Mutating an antibody Fv against a nuclear transport factor 2 family protein

The antibody covers one helix of its target, a nuclear transport factor 2 family protein from Roseobacteraceae, along with the loops around it. The helix presents two glutamates beside a run of hydrophobic side chains, and exposed backbone near either end offers hydrogen-bonding partners.

Target sequence: MDKKSIILDFLNAALGDPGDFDLGRYFTEEATFCGPVTGGQIIPMMEWVEFKLVVQGLVGPSSFEVMNAIEQDDWISMRIRISAKCLSTAEMIVAYDCLMARFEGDRIAEYIGHMDYFTFFQDLGLIPPGSLHACLSGQRMVWE

Starting Fv: VH: EVTLKESGPALVKPTQTLTLTCTFSGFSLLAYFLGVGWIRQPPGKALEWLANIYHEDIKFYNPSLKNRLTISKDTSKNQVVLTMTNMDPVDTATYYCARVIAQLLNVWGQGTMVTVSS VL: DIQMTQSPSSLSASVGDRVTITCLASEDLEVQLAWYQQKPGKAPKLLIYAAFRLYSGVPSRFSGSGSGTDYTLTISSLQPEDFATYYCQQALTFSITFGGGTKVEIK

Predicted complex (target, then binder):
Amino acid sequence: MDKKSIILDFLNAALGDPGDFDLGRYFTEEATFCGPVTGGQIIPMMEWVEFKLVVQGLVGPSSFEVMNAIEQDDWISMRIRISAKCLSTAEMIVAYDCLMARFEGDRIAEYIGHMDYFTFFQDLGLIPPGSLHACLSGQRMVWE
Amino acid sequence: EVTLKESGPALVKPTQTLTLTCTFSGFSLLAYFLGVGWIRQPPGKALEWLANIYHEDIKFYNPSLKNRLTISKDTSKNQVVLTMTNMDPVDTATYYCARVIAQLLNVWGQGTMVTVSS
Amino acid sequence: DIQMTQSPSSLSASVGDRVTITCLASEDLEVQLAWYQQKPGKAPKLLIYAAFRLYSGVPSRFSGSGSGTDYTLTISSLQPEDFATYYCQQALTFSITFGGGTKVEIK
């Protein structure tokens, strides 16, 4: 199975159906995760499994479409389109993730996920419309 | 395996300050989505949330108790410490620490009973 | 703070019964509602999050439903190990609040 297919199988197993998935099928024992939700920290991939509880509390099962894929040596980079239903509104939302993964054989050793959480939360209605425009003009957003 | 364990005194006199330590293993407070919280339960009564601490010292307290509570962490020791001032017999309870994901308390310690009496 | 009103405060049931527990919130929770099970002398365990999602390892006889301010926990066929106290918790805001609990006892 090529690198792209392995990553898609993982994403569908983890986020497309909330059934059991085997982390060791897709990842090496010492595999790591890094992304915006880790604040730039590298964490064990097992801790990402705990984070998916957050996503599953906000959206239904996700579907994935590969927009771009670039592969060199043991690395693949992919931009993916994510579609899911907002649990509170029943409206479909779309988000994009840019990921990089380094493979050791047929398993992922390093996973870097850089999802656009700003747009994701805005489309879920958790961040007000126009927030990006306000921030680009330097407007400070505050809690009321 | 994720585990948490509470430690501290079983008996505290009224007006004294309670200090409880939560020692955890199987995770680290390095990711923004992870925290540790404290919850208490008086004998035969409902659960009452006390405080949460997240990565980068983001902290939240029960508003009714905020003037009596301080939560802190030592990430190098995998410990979270709760301090509660001016203890009263009504504060007699089992005190739990728990791992927090968003506002979900998905793994709990066994709890420690704290009795406040003269 | 969001107030959580749980009912009934206790109930008696037999093995095999269908049990329903209700949780009312003072505000719309946008399905951010959790359920916990607590057996005597033990710490609570997470059962359900996001109103209807089963936490890992939870038997399928447990289910959650509801939206807005009204939420329900259902046990479809009560088992001996299900005699416990159940708590709802709003998980929407950082100021966590619990319901008063529902004690499920053997009839």

All structures and binding effects described here are computed predictions, not measurements. Numbering is sequential along each chain, with HC and LC marking the antibody's heavy and light chains. Residues without a chain label belong to the target.

At the start, CDR-H1 lies along the target loop around V37, while HC R99, HC I101 and HC N106 of CDR-H3 converge on target E50. The light chain covers the far end of the helix, from L53 to G57.

The first variant is LC R53S, and predicted affinity falls. This CDR-L2 arginine lies against target Q56 and hydrogen bonds to the backbone of Q56 and V59. Serine, probably too short to reach, makes no lasting contact, and LC F52 also leaves target L87. The arginine stays.

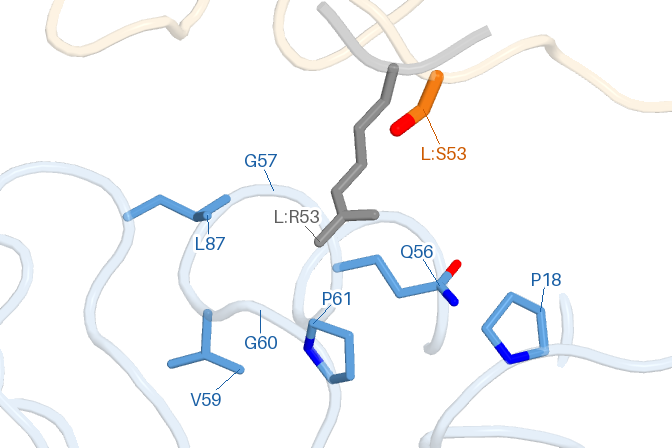
LC R53S near target Q56 and V59, with the old side chain in gray, the new one in orange and target residues in blue. Throughout, dashed lines are the polar contacts of just the one model drawn; the text follows the consensus of the predictions, so the two can differ.

HC L30K, in CDR-H1, is expected to enhance affinity. Leucine only grazes target T38, Q41 and I43, whereas lysine settles against Q41 and I43. Its longer, flexible chain plausibly lies along the loop while leaving the charge in solvent. The mutation is carried forward.

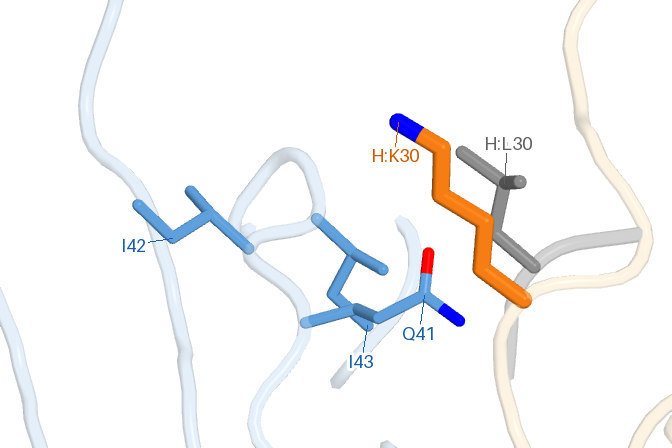
HC L30K beside target Q41, I42 and I43.

With HC K30T at the same position, predicted affinity decreases. The short, branched threonine just brushes target T38 and Q41, which supports the idea that reach matters here. Lysine is retained.

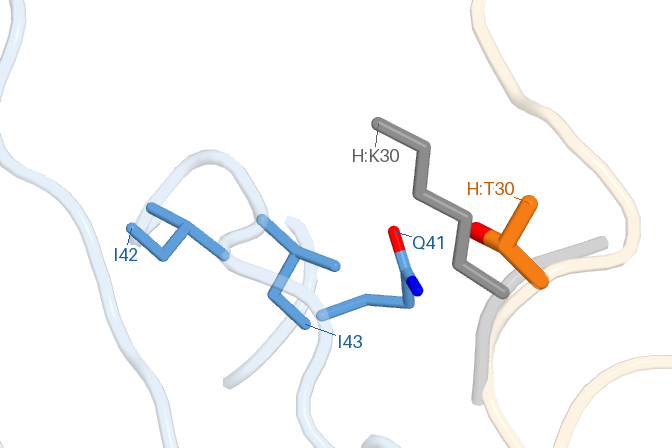
HC K30T beside target Q41, I42 and I43.

The next variant combines HC K30M, HC Y32L, HC F33W and LC Q32N, and the predicted effect is negative. The tryptophan spreads over more of the target, adding T38, I43 and V54, but the other positions give up contacts. Methionine keeps Q41 without I43, leucine keeps the backbone hydrogen bond to V37 but leaves G39, and the shorter asparagine in CDR-L1 loses the bond to the G57 backbone. The cost cannot be assigned to any one mutation, and none is kept.

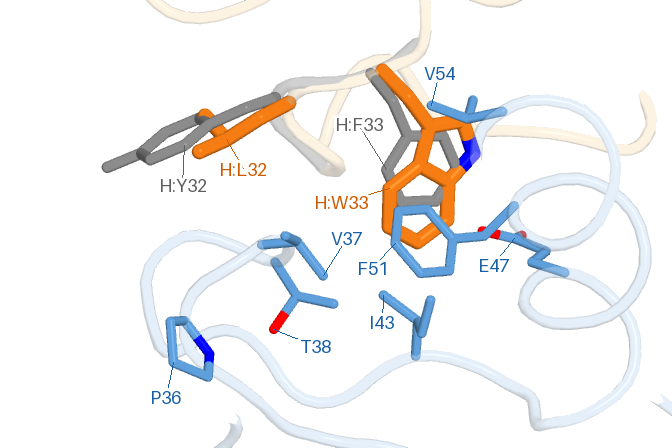
HC F33W and HC Y32L with target V37, T38, I43, F51 and V54.

Predicted affinity rises with HC F27L and HC I101V together. HC residue 27 only skims target E47 in either form. In CDR-H3, valine keeps the contact with E50 and, though smaller than isoleucine, adds L53. Meanwhile HC S28 forms hydrogen bonds with E47 and HC F33 reaches V54, so the smaller side chains may let the loops seat better on the helix. Both mutations join HC K30 in the best design so far.

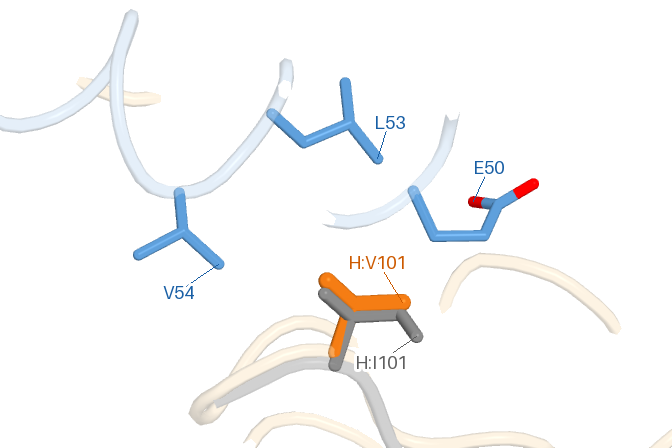
HC I101V against target E50, L53 and V54.

For HC S28T, HC H55A, LC V31H and LC L92Y, predicted affinity increases. Threonine preserves serine's backbone and side-chain hydrogen bonds to target E47 and, with its extra methyl group, also rests against P44 and E47. HC Y32 picks up T38 as well. The alanine in CDR-H2 gives up faint contacts with T38 and Q41, the histidine in CDR-L1 sits more loosely on L87 than valine does, and LC residue 92 has no persistent contact either way. Threonine is the most visible explanation, but its effect is not isolated. All four are carried forward.

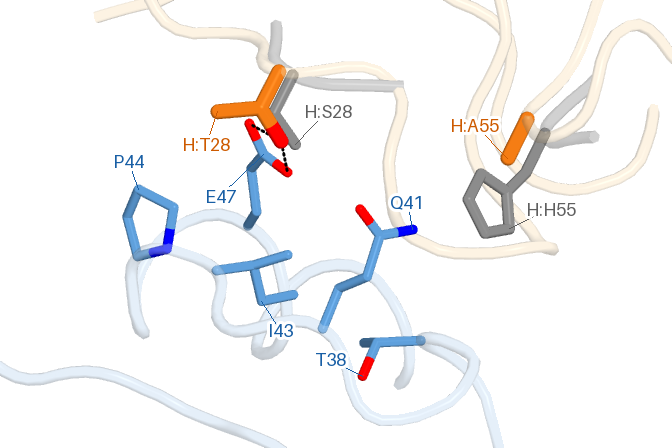
HC S28T and HC H55A with target T38, Q41, P44 and E47.

Combining HC Y32T, HC A102L, LC Q32Y and LC R53Y leaves predicted affinity about the same. HC L102 gains packing against target V54, and LC Y32 lies on G57 while still bonding to its backbone. On the other hand, HC T32 loses T38 and G39, and LC Y53 contacts P18 and Q56 without arginine's hydrogen bonds. Gains and losses may cancel, and the variant is set aside.

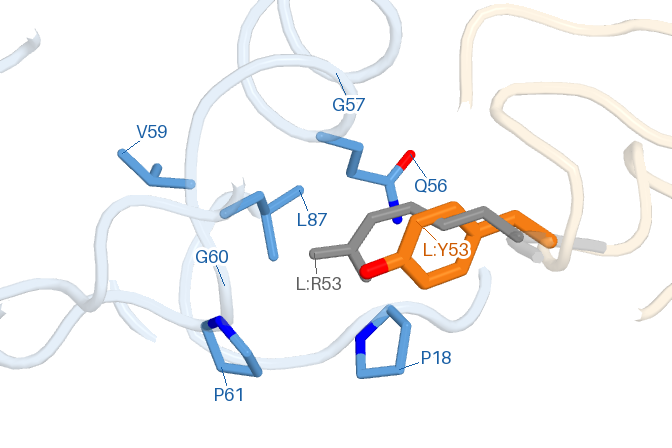
LC R53Y near target P18, Q56 and V59.

A variant with HC L27Y, HC T28K, HC L34R and LC E30L is expected to reduce affinity greatly. The antibody cannot be placed reliably on the target, so there are no new contacts to interpret. HC T28 and HC L34 both sit against target E47 beforehand, and long cationic replacements may not fit there despite the complementary charge, though that is conjecture. These mutations are dropped.

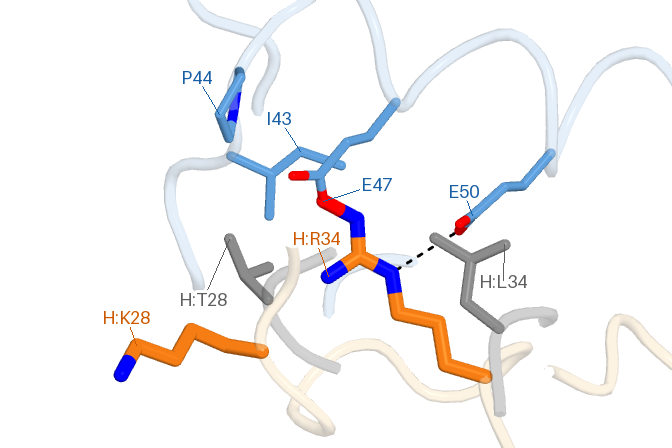
HC L34R and HC T28K with target P44, E47 and E50.

With HC Y32E, HC L34A, HC A102L and LC Y55F, predicted affinity falls steeply. Glutamate retains the backbone bond to target V37 but none of the tyrosine ring's packing from V37 to G39, and it brings negative charge toward an already acidic site. Alanine loses E47, and the bond from HC N106 to E50 disappears too. HC L102 meets V54 and LC F55 still covers L53, so the CDR-H1 changes are the likelier cause. The best design so far is unchanged.

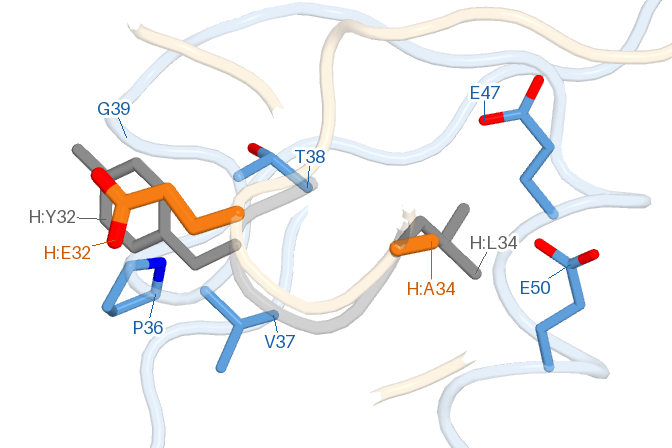
HC Y32E and HC L34A with target V37, T38, G39, E47 and E50.

Pairing HC T28L with LC R53S has a strongly negative predicted effect. Leucine has no hydroxyl, and both the side-chain and backbone bonds to target E47 vanish, leaving only glancing contact with P44 and E47. Serine again lets go of Q56 and V59. The pair thus removes hydrogen bonds at both ends of the helix, which may explain the size of the loss. Neither is kept.

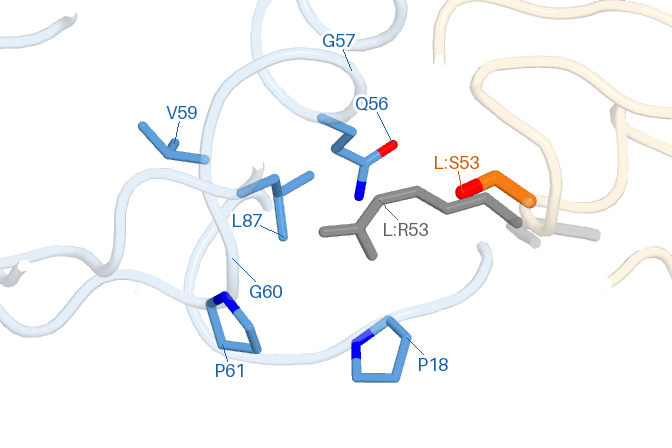
LC R53S near target Q56, G57 and V59.

HC N106F alone is expected to reduce affinity sharply. Asparagine hydrogen bonds to target E50, whereas phenylalanine simply presses against E50 and L53, and HC F33 loses its contacts with E50 and V54. Covering a carboxylate with a nonpolar ring while removing its partner is probably costly. New contacts elsewhere, including a salt bridge from HC R99 to E47, do not compensate, and asparagine stays.

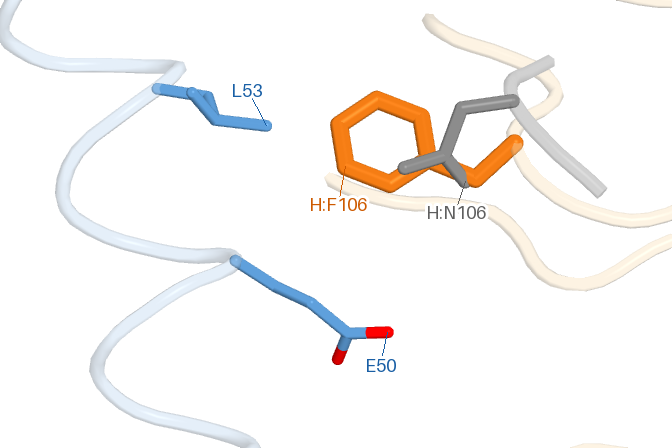
HC N106F against target E50 and L53.

When HC A31V is combined with LC F52L, predicted affinity decreases markedly. Valine fits more closely against target V37 and I43 than alanine does, but its neighbours lose ground: HC T28 leaves P44, HC Y32 leaves T38 and HC F33 leaves E50. In CDR-L2, leucine fails to replace the ring's contact with L87. Crowding in CDR-H1, loss of that ring, or both could be responsible, and the pair is discarded.

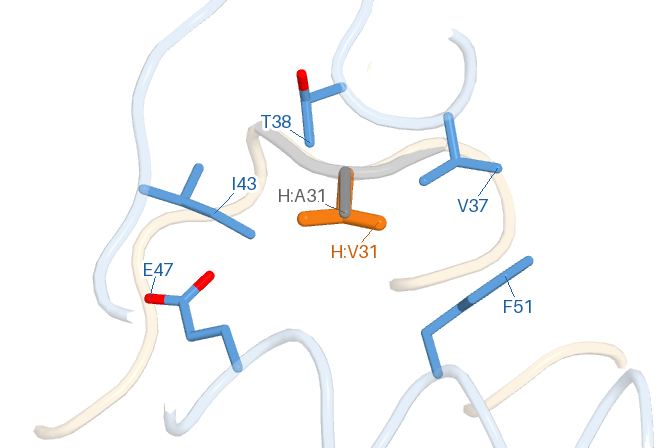
HC A31V among target V37, T38 and I43.

HC K30R makes little difference to predicted affinity. Arginine lies on target Q41 and I43 as lysine does, consistent with a preference for a long, positively charged side chain. Its added hydrogen bond to the I42 backbone brings no evident benefit, so lysine remains.

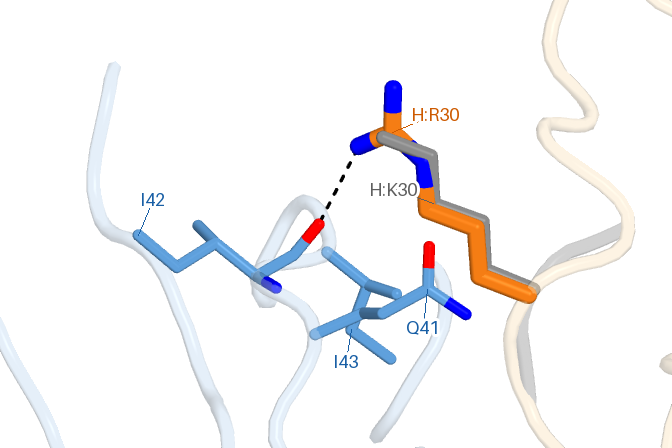
HC K30R beside target Q41, I42 and I43.

With HC Y32F, predicted affinity holds roughly steady. Phenylalanine reproduces both the backbone bond to target V37 and the packing along V37, T38 and G39, suggesting that the hydroxyl contributes little. Tyrosine is left in place.

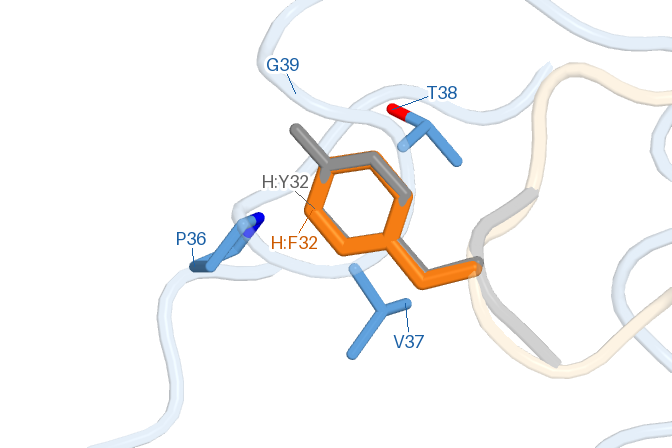
HC Y32F along target V37, T38 and G39.

For HC L34M, HC V101Y, LC R53W and LC S56T, the predicted effect is large and negative. No trustworthy binding geometry emerges, so new contacts cannot explain it. Tyrosine may be too bulky where valine meets target E50 and L53, and tryptophan is unlikely to reproduce arginine's bonds to the target backbone. The contact of HC L34 with E47 and the hydrogen bond from LC S56 to D20 could also be disturbed. None of the four is adopted.

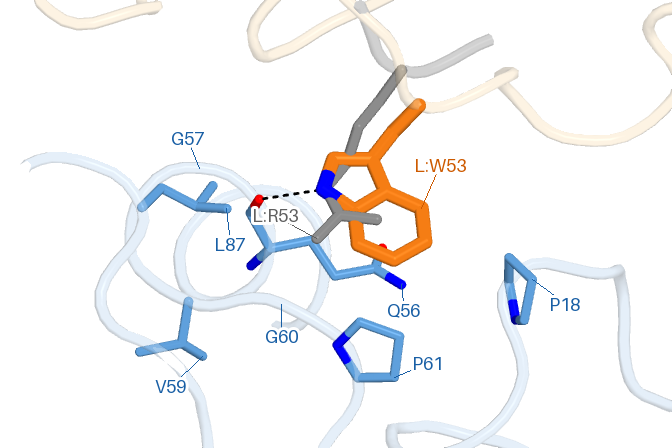
LC R53W near target P18, Q56 and V59.

The best design overall carries HC F27L, HC S28T, HC L30K, HC H55A, HC I101V, LC V31H and LC L92Y. Its predicted affinity is far higher than that of the starting Fv, and its interface is modelled with confidence.

Final Fv: VH: EVTLKESGPALVKPTQTLTLTCTFSGLTLKAYFLGVGWIRQPPGKALEWLANIYAEDIKFYNPSLKNRLTISKDTSKNQVVLTMTNMDPVDTATYYCARVVAQLLNVWGQGTMVTVSS VL: DIQMTQSPSSLSASVGDRVTITCLASEDLEHQLAWYQQKPGKAPKLLIYAAFRLYSGVPSRFSGSGSGTDYTLTISSLQPEDFATYYCQQAYTFSITFGGGTKVEIK

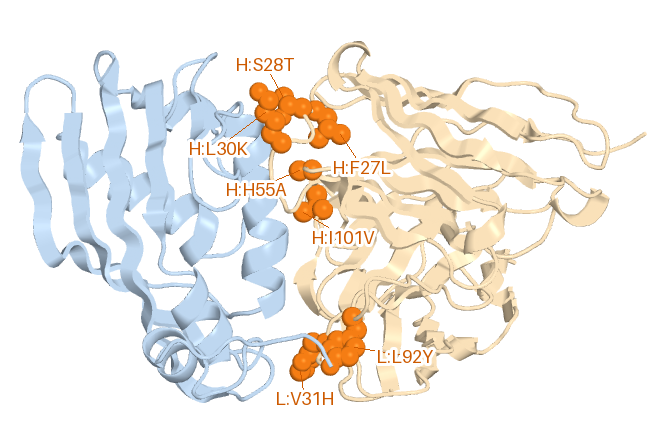
The whole final complex, with the target in pale blue, the antibody in pale orange and side chains that differ from the start as orange spheres.

Against this target, the predictions favor polar partners along the helix: a small hydroxyl-bearing residue such as HC T28 at target E47, the HC R99 salt bridge and HC N106 hydrogen bond at E50, and donors long enough to reach the backbone around G57, as LC R53 and LC Q32 do. Between these, the favored design covers the helix with HC F33, HC L34, a compact HC V101, LC Y49 and LC Y55, while LC F52 rests on target L87. On the loop before the helix, the predictions favor tyrosine or phenylalanine at HC 32 and lysine or arginine at HC 30.

The clearest things to avoid are a nonpolar ring at HC 106 and short side chains at HC 30 or LC 53. Less certainly, because the mutations come in groups, the predictions also disfavor extra bulk at HC 28, HC 31 and HC 101, an acid at HC 32, and replacing HC L34. Added packing is not expected to help when it costs an existing hydrogen bond.